# Side-chain substitutions in a minibinder against SAOUHSC_00941

A tyrosine on a β-strand of the bacterial UPF0738 protein SAOUHSC_00941 offers a binder both an aromatic ring and a hydroxyl group. This protein is our target, and a helical minibinder of 94 residues gathers several side chains around that tyrosine.

Target sequence: MRLYINEIKIKDDILYCYTEDSIKGLSEVGQMLVDSDNYAFAYTLDDGKAYAYLIFVQETWTMLHENMTKKIIINDELELTEFHQELTYILDNIKGNNNYGKEFVATVEETFDIE

Starting binder: MSLREFFEEQVELMKGKFAEEKLEIAKEAFEEFMKYPGAEGGAFENVEDLLEFVDEALKEVEEKVKKKSSNESAVVEGTQIAKLIVRQWVKKNN

Modelled complex:
Amino acid sequence: MRLYINEIKIKDDILYCYTEDSIKGLSEVGQMLVDSDNYAFAYTLDDGKAYAYLIFVQETWTMLHENMTKKIIINDELELTEFHQELTYILDNIKGNNNYGKEFVATVEETFDIE
Amino acid sequence: MSLREFFEEQVELMKGKFAEEKLEIAKEAFEEFMKYPGAEGGAFENVEDLLEFVDEALKEVEEKVKKKSSNESAVVEGTQIAKLIVRQWVKKNN
């Protein structure tokens, strides 16, 4: 199940993200995946049987970059405790790595202000 | 459930959600990973050491799979899918 983040708010130094889908019964797995074909990052959740994916599309990336060290909470109910570490890890893997595709890498590097 | 059984089940559940080429690469990466001594975890004292072994082994596997494939982004992303599944199995069974 792919759950798209469609709204982000900052309040009290916390990054609040919202998806229209219910996240009840989902717990974090924490590993983040890159979806270079769709210009998205997927934070992995688990429903006890299969993975679900919180999708952070390109339109969310500027807010993520500007707030990378903040606590992140989904639908007012689930903190993503591995988000900062995982995002930092995938950005380091993408940096200068044209195996992800040159246009994708350039877009990520420009948006997150990395070389 | 064995690592292989778990891997096969999770890949089946991912069909239609990820590009088929990425899932095929994930299967190739898994088979290369399973060639490593200790892939099923018996020699490690704690889960963190086993997870580190998984991460390092699959980084090496990615390089091997790159040599066989013309689609470099599918190799990277498919190998990361394999890492997700193996790490989850390790966490559930340790």

All structures and changes in binding described here come from computation, not measurement.

The tyrosine, target Tyr51, meets binder helices 1 and 4. Helix 4 also crosses the target's strand at Gln31 to Asp35 and reaches its Asn99 and Tyr100. Substitutions are always in the binder, and each design is built on the best design so far and compared with it.

## 1. Ser73Lys

Ser73, in helix 4, rests against target Tyr100 and shares a backbone hydrogen bond with target Asn99. Predicted binding of the Ser73Lys variant is on par with that of the start, which is retained. Lysine keeps both contacts and adds a salt bridge to target Asp37, perhaps gaining only enough to repay the cost of shedding water.

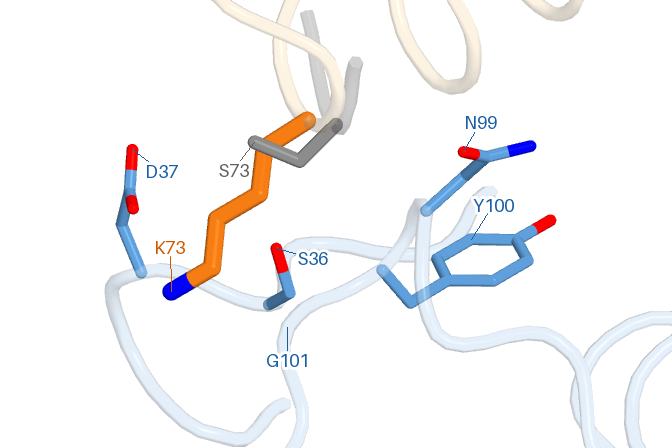
Ser73Lys near target Asp37, Asn99 and Tyr100, with the old side chain gray, the new one orange and target residues blue. Only one of the repeated predictions is pictured each time, with dashes for its possible hydrogen bonds; the description keeps to bonds found in a majority of the models.

## 2. Met14Gly

Met14, in helix 1, lies against target Tyr51. Met14Gly is predicted to be neutral for binding and is not kept. Glycine loses the contact, but binder Lys17 now reaches target Tyr53 and the Tyr51 backbone, which may compensate.

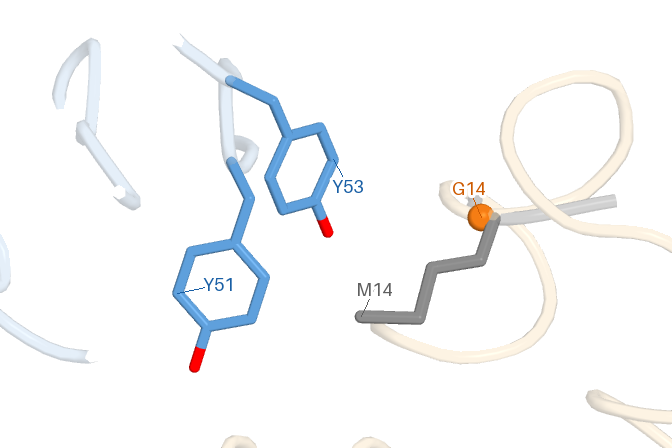
Met14Gly beside target Tyr51 and Tyr53.

## 3. Gln10Phe/Gln88Lys

Consider Gln10Phe/Gln88Lys, in helices 1 and 4. Both glutamines touch target Tyr51, and Gln88 also meets target Val29. The pair greatly hurts predicted binding and is dropped. No reliable bound arrangement emerges, and the loss cannot be assigned to either substitution.

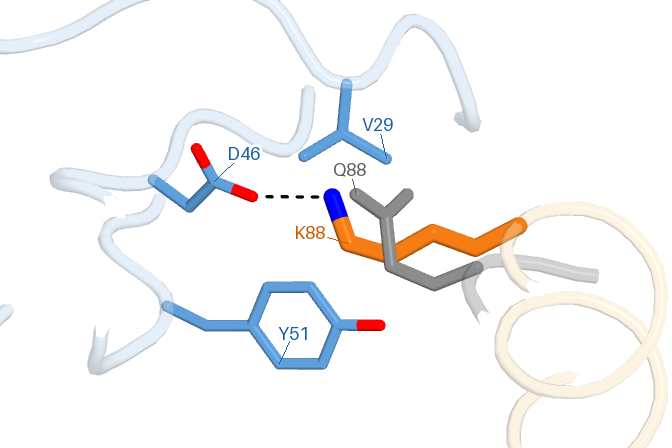
Gln88Lys with target Val29, Asp46 and Tyr51.

## 4. Glu72Ser/Ser73Lys

Glu72 leans on target Asn99 early in helix 4, next to Ser73 and its contacts with target Asn99 and Tyr100. After Glu72Ser/Ser73Lys, computed affinity is higher, making this the best design so far.

Ser72 adds a hydrogen bond to the target Asn99 backbone, while Lys73 takes over the salt bridge to target Asp37 from binder Lys22. Since Ser73Lys alone is neutral, the gain probably comes from the short serine, at least with lysine beside it.

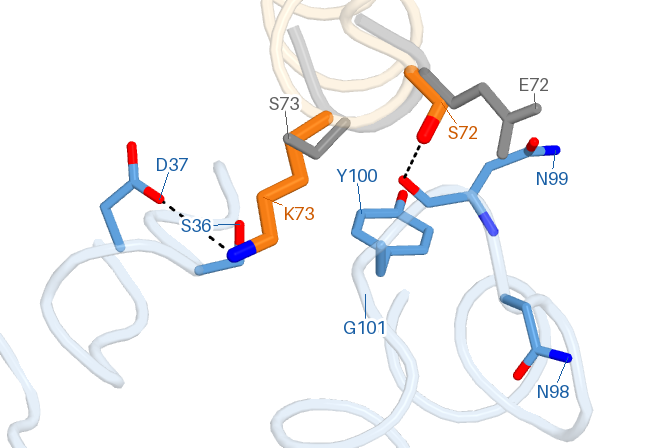
Glu72Ser/Ser73Lys near target Asp37, Asn99 and Tyr100.

## 5. Lys73Gly/Ile81Thr

Lys73 contacts target Asp37, Asn99 and Tyr100, whereas Ile81, farther along helix 4, only grazes target Leu33. The Lys73Gly/Ile81Thr variant has far weaker predicted binding and is discarded. Its placement is uncertain. Both new residues are poorer helix formers, so either might destabilize helix 4.

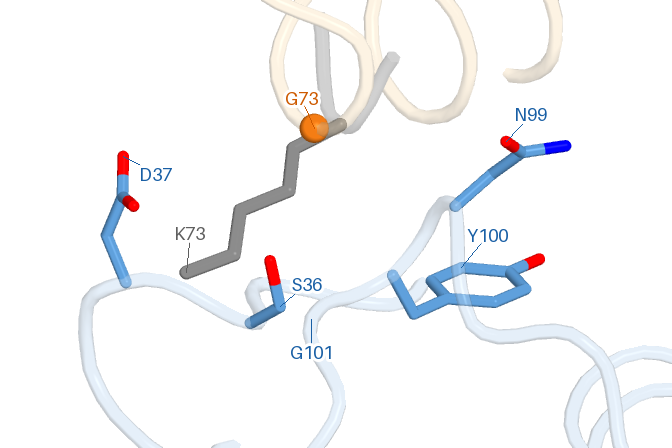
Lys73Gly with target Asp37, Asn99 and Tyr100.

## 6. Gln88Val

Gln88 sits against target Val29 and Tyr51. Applied here, Gln88Val is predicted to be detrimental, so glutamine stays. Valine still touches Tyr51 but misses Val29, and binder Gln10 loses a hydrogen bond to the target Lys49 backbone. A branched, nonpolar side chain seems to fit this spot poorly.

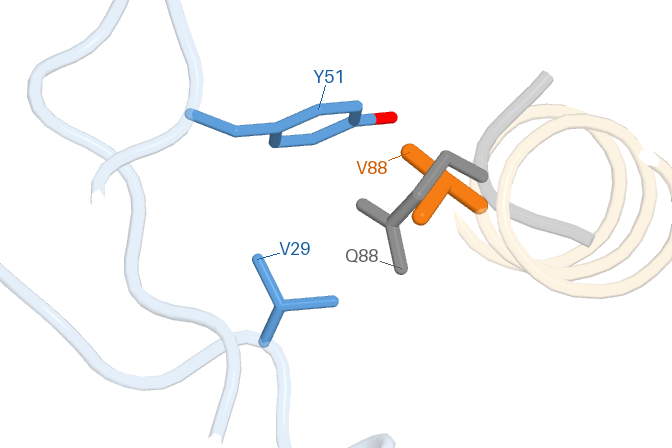
Gln88Val beside target Val29 and Tyr51.

## 7. Leu84Arg

Take Leu84Arg, which replaces a helix 4 leucine nestled among target Gln31, Thr44 and Tyr51. It severely harms modelled binding and is rejected. No dependable complex is obtained, plausibly because a long, charged side chain cannot fit where leucine does.

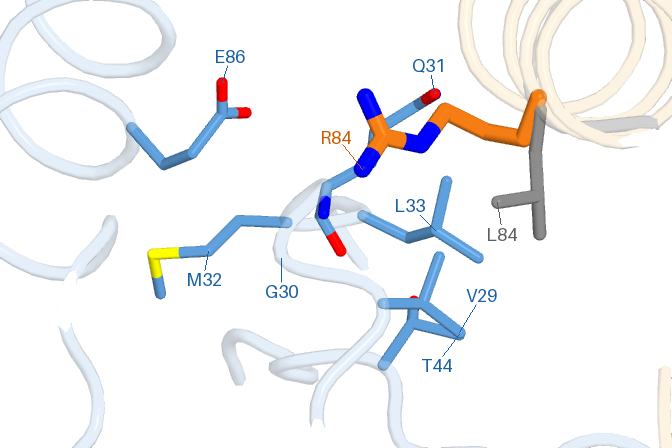
Leu84Arg, laid onto the earlier design's pose, near target Gln31, Leu33 and Thr44.

## 8. Lys73Leu/Val76Asn

Lys73 pairs with target Asp37, and both it and Val76, a helical turn away, touch target Tyr100. After Lys73Leu/Val76Asn, expected affinity is far lower, and neither is kept. The binder cannot be placed with confidence. Lost nonpolar contact with Tyr100 may contribute, but the two effects are not separated.

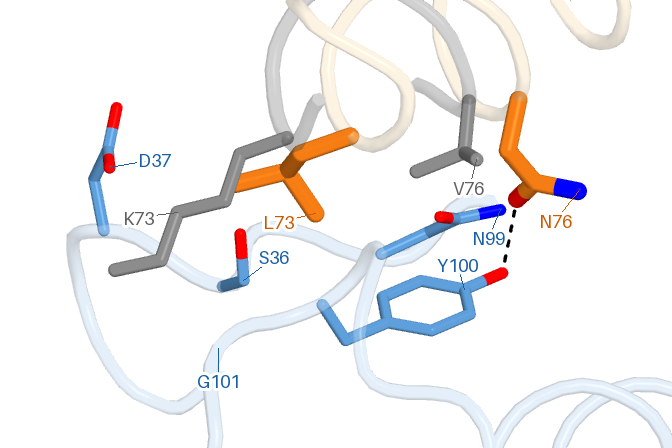
Lys73Leu/Val76Asn near target Asp37, Asn99 and Tyr100.

## 9. Ser72Gln

Ser72 hydrogen-bonds to the backbone of target Asn99. The Ser72Gln variant is predicted to bind more weakly, so serine remains. Like the original glutamate, glutamine touches Asn99 without making that bond, suggesting that a short donor is better placed to reach the backbone.

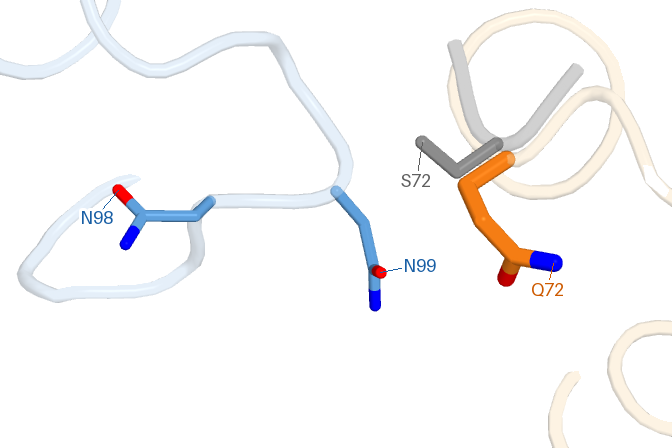
Ser72Gln beside target Asn98 and Asn99.

## 10. Leu84Lys

Leu84 occupies the patch formed by target Gln31, Thr44 and Tyr51. Leu84Lys is predicted to be highly detrimental and is set aside. The binder shifts, and lysine instead meets target Tyr89, bonds to the target Met32 backbone and forms a salt bridge with target Glu86. These contacts apparently cannot replace the leucine's packing.

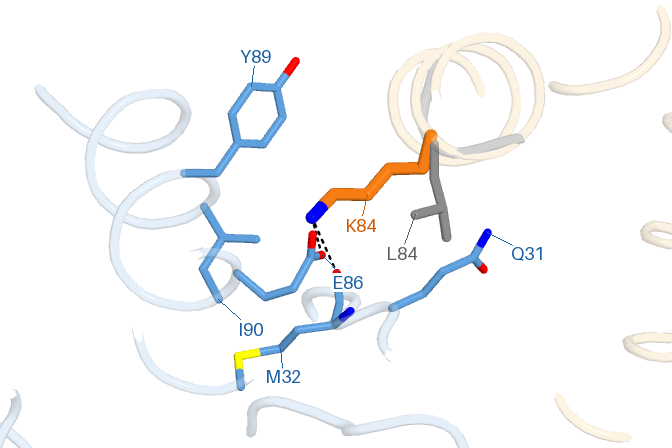
Leu84Lys near target Met32, Glu86 and Tyr89, with the old binder laid onto the new pose.

## 11. Glu77Asn

Now consider Glu77Asn in helix 4. Glu77 touches target Val34 and hydrogen-bonds to the side chain and backbone of target Ser36, close to the like charge of target Asp35. The substitution badly hurts predicted binding and is dropped. No trustworthy pose results. Asparagine may be too short to preserve the Ser36 bonds, outweighing any relief from repulsion.

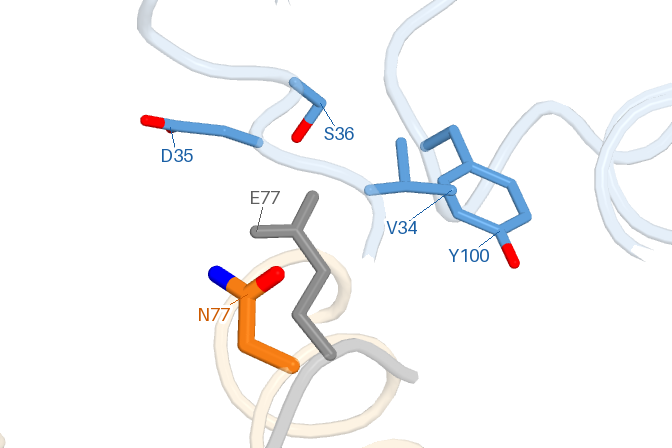
Glu77Asn with target Val34, Asp35 and Ser36.

## 12. Lys66Leu

Lys66, in helix 3, rests on target Asn99. After Lys66Leu, computed affinity is much higher, and this becomes the best design so far. Leucine touches the same residue, so the contacts do not explain the gain. It may simply be cheaper to shield from water than a charged lysine.

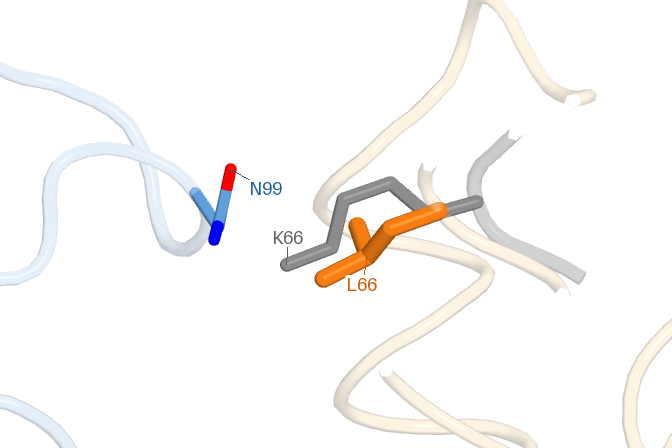
Lys66Leu beside target Asn99.

## 13. Lys17Thr

Lys17, in the loop after helix 1, hydrogen-bonds through its backbone to target Arg2. Predicted binding of the Lys17Thr variant roughly matches that of the best design so far, which stands. The bond survives, as it needs no particular side chain, and a new contact with target Tyr53 seems to add little.

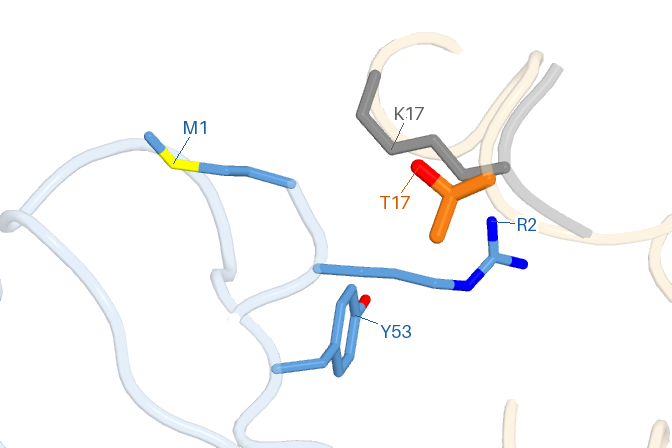
Lys17Thr with target Met1, Arg2 and Tyr53.

## 14. Leu84Ser

Leu84Ser puts a small polar residue where leucine meets target Gln31, Thr44 and Tyr51. It is predicted to be very damaging and is not adopted. Serine bonds to Gln31 through its own backbone but loses the packing. Together with arginine and lysine, it suggests that this position needs nonpolar bulk.

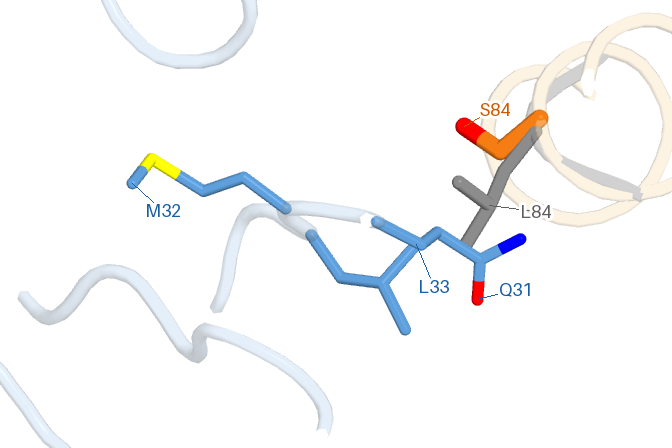
Leu84Ser near target Gln31, Met32 and Leu33, with the old binder laid onto the new pose.

## 15. Leu66Phe/Ile81Asn

Turn to Leu66Phe/Ile81Asn, where Leu66 contacts target Asn99 and Ile81 brushes target Leu33. The pair sharply reduces modelled binding and is discarded. Both contacts persist, although binder Lys17 loses its bond to target Arg2. Ile81 may support the binder's own fold, but neither design that alters it does so in isolation.

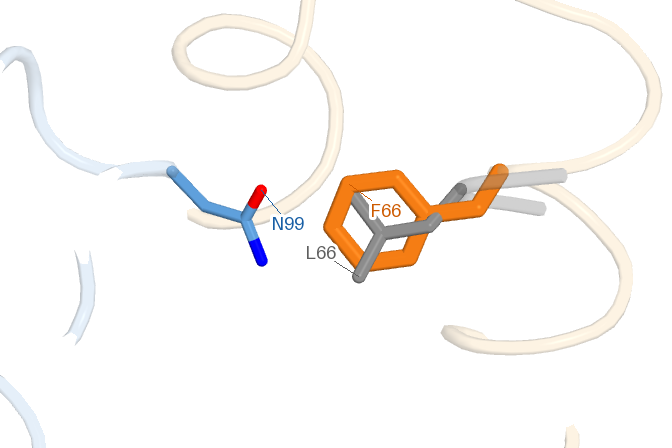
Leu66Phe beside target Asn99.

## 16. Lys73Glu

Lys73 forms a salt bridge with target Asp37. After Lys73Glu, predicted affinity is lower, so lysine stays. Glutamate keeps the contacts with target Asn99 and Tyr100 but brings negative charge near Asp37, which pairs with binder Lys22 again. Because serine and lysine perform alike here, repulsion is a likelier cause than the lost bridge.

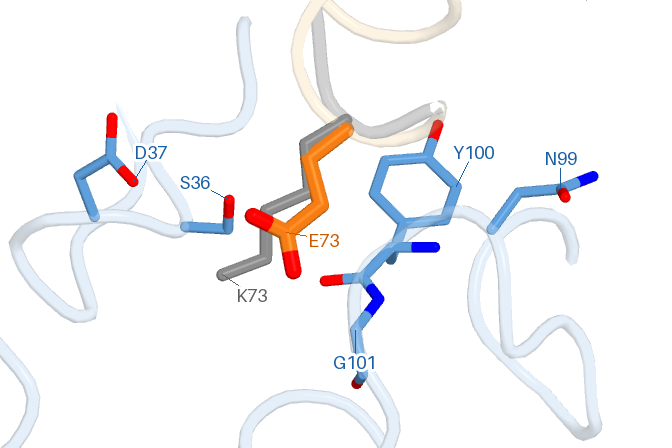
Lys73Glu near target Asp37, Tyr100 and Gly101.

## 17. Lys22Val

Lys22, in helix 2, makes only glancing contact with target Asp35. The Lys22Val variant has weaker computed binding and is not kept. Valine has no lasting target contact. So small a change explains little, though lysine may attract the acidic patch from a distance.

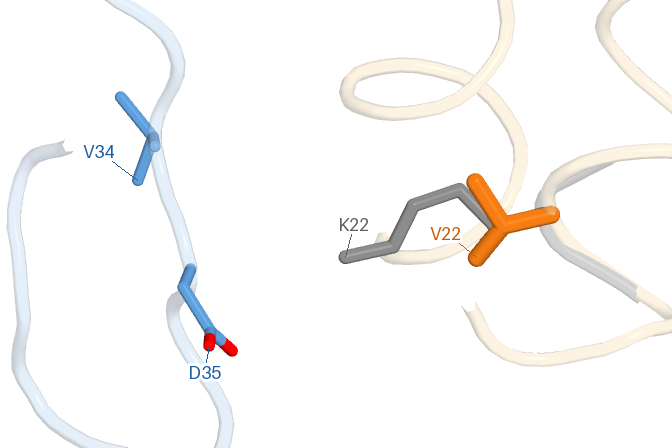
Lys22Val with target Val34 and Asp35.

## 18. Gln88Asp

Gln88 touches target Val29 and Tyr51. In this binder, Gln88Asp is predicted to be beneficial, giving a new best design so far. Aspartate keeps both contacts and hydrogen-bonds to Tyr51, which valine's side chain cannot do. Binder Lys91 also gains a bond to the target Val29 backbone, and binder Leu84 reaches target Leu33. These gains probably outweigh repulsion from nearby target Asp46.

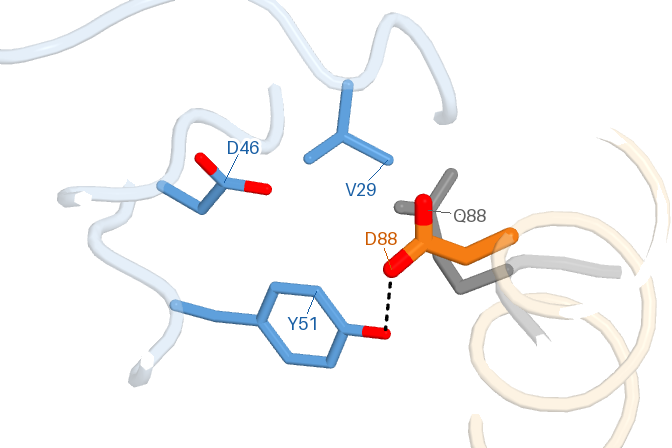
Gln88Asp with target Val29, Asp46 and Tyr51.

## 19. Val76Leu

Consider Val76Leu, which enlarges a side chain lying against target Asn99 and Tyr100. It leaves predicted binding about the same and is not carried forward. Leucine keeps both contacts while binder Leu66 loses touch with Asn99, so the extra bulk may merely redistribute the packing.

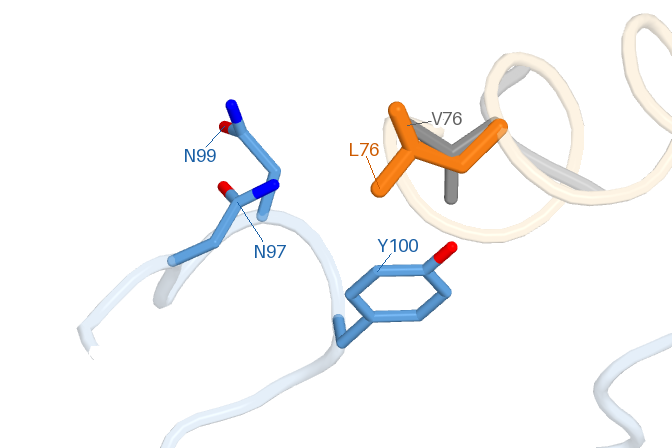
Val76Leu near target Asn97, Asn99 and Tyr100.

## What the target wants from a binder

The best design overall is design 18, which carries Lys66Leu/Glu72Ser/Ser73Lys/Gln88Asp. Its interface is modelled with confidence, and its predicted binding is far stronger than that of the start.

Final sequence: MSLREFFEEQVELMKGKFAEEKLEIAKEAFEEFMKYPGAEGGAFENVEDLLEFVDEALKEVEEKVLKKSSNSKAVVEGTQIAKLIVRDWVKKNN

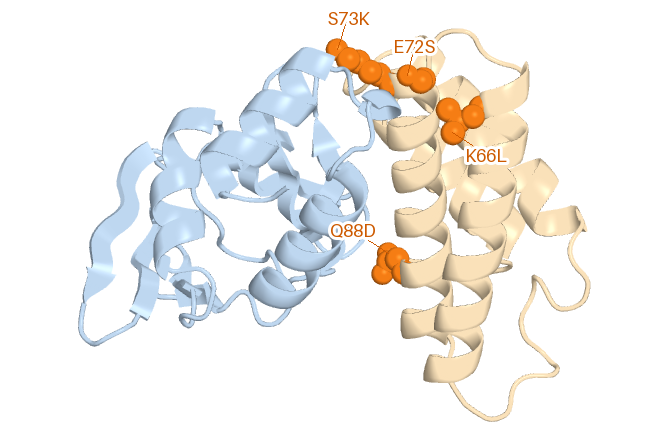
The final complex, with the target pale blue, the binder pale orange and side chains that differ from the start as orange spheres.

The predictions favor an interface carried by binder helix 4. Along the target's strands and adjoining loop, they favor nonpolar leucine at binder position 84, glutamate at 77 to bond with target Ser36, and aspartate at 88 to bond with target Tyr51. Around target Asn99 and Tyr100, they favor leucine at binder position 66 and a short hydrogen-bond donor at 72, with either valine or leucine at 76. Lysine is preferred to valine at 22, while positions 14 and 17 tolerate the substitutions tried.

The changes to avoid are charged or small polar residues at 84, asparagine at 77, valine at 88, longer polar side chains at 72, and negative charge at 73 facing target Asp37. Polar replacements for binder Val76 or Ile81 also call for caution, although that evidence comes only from paired substitutions.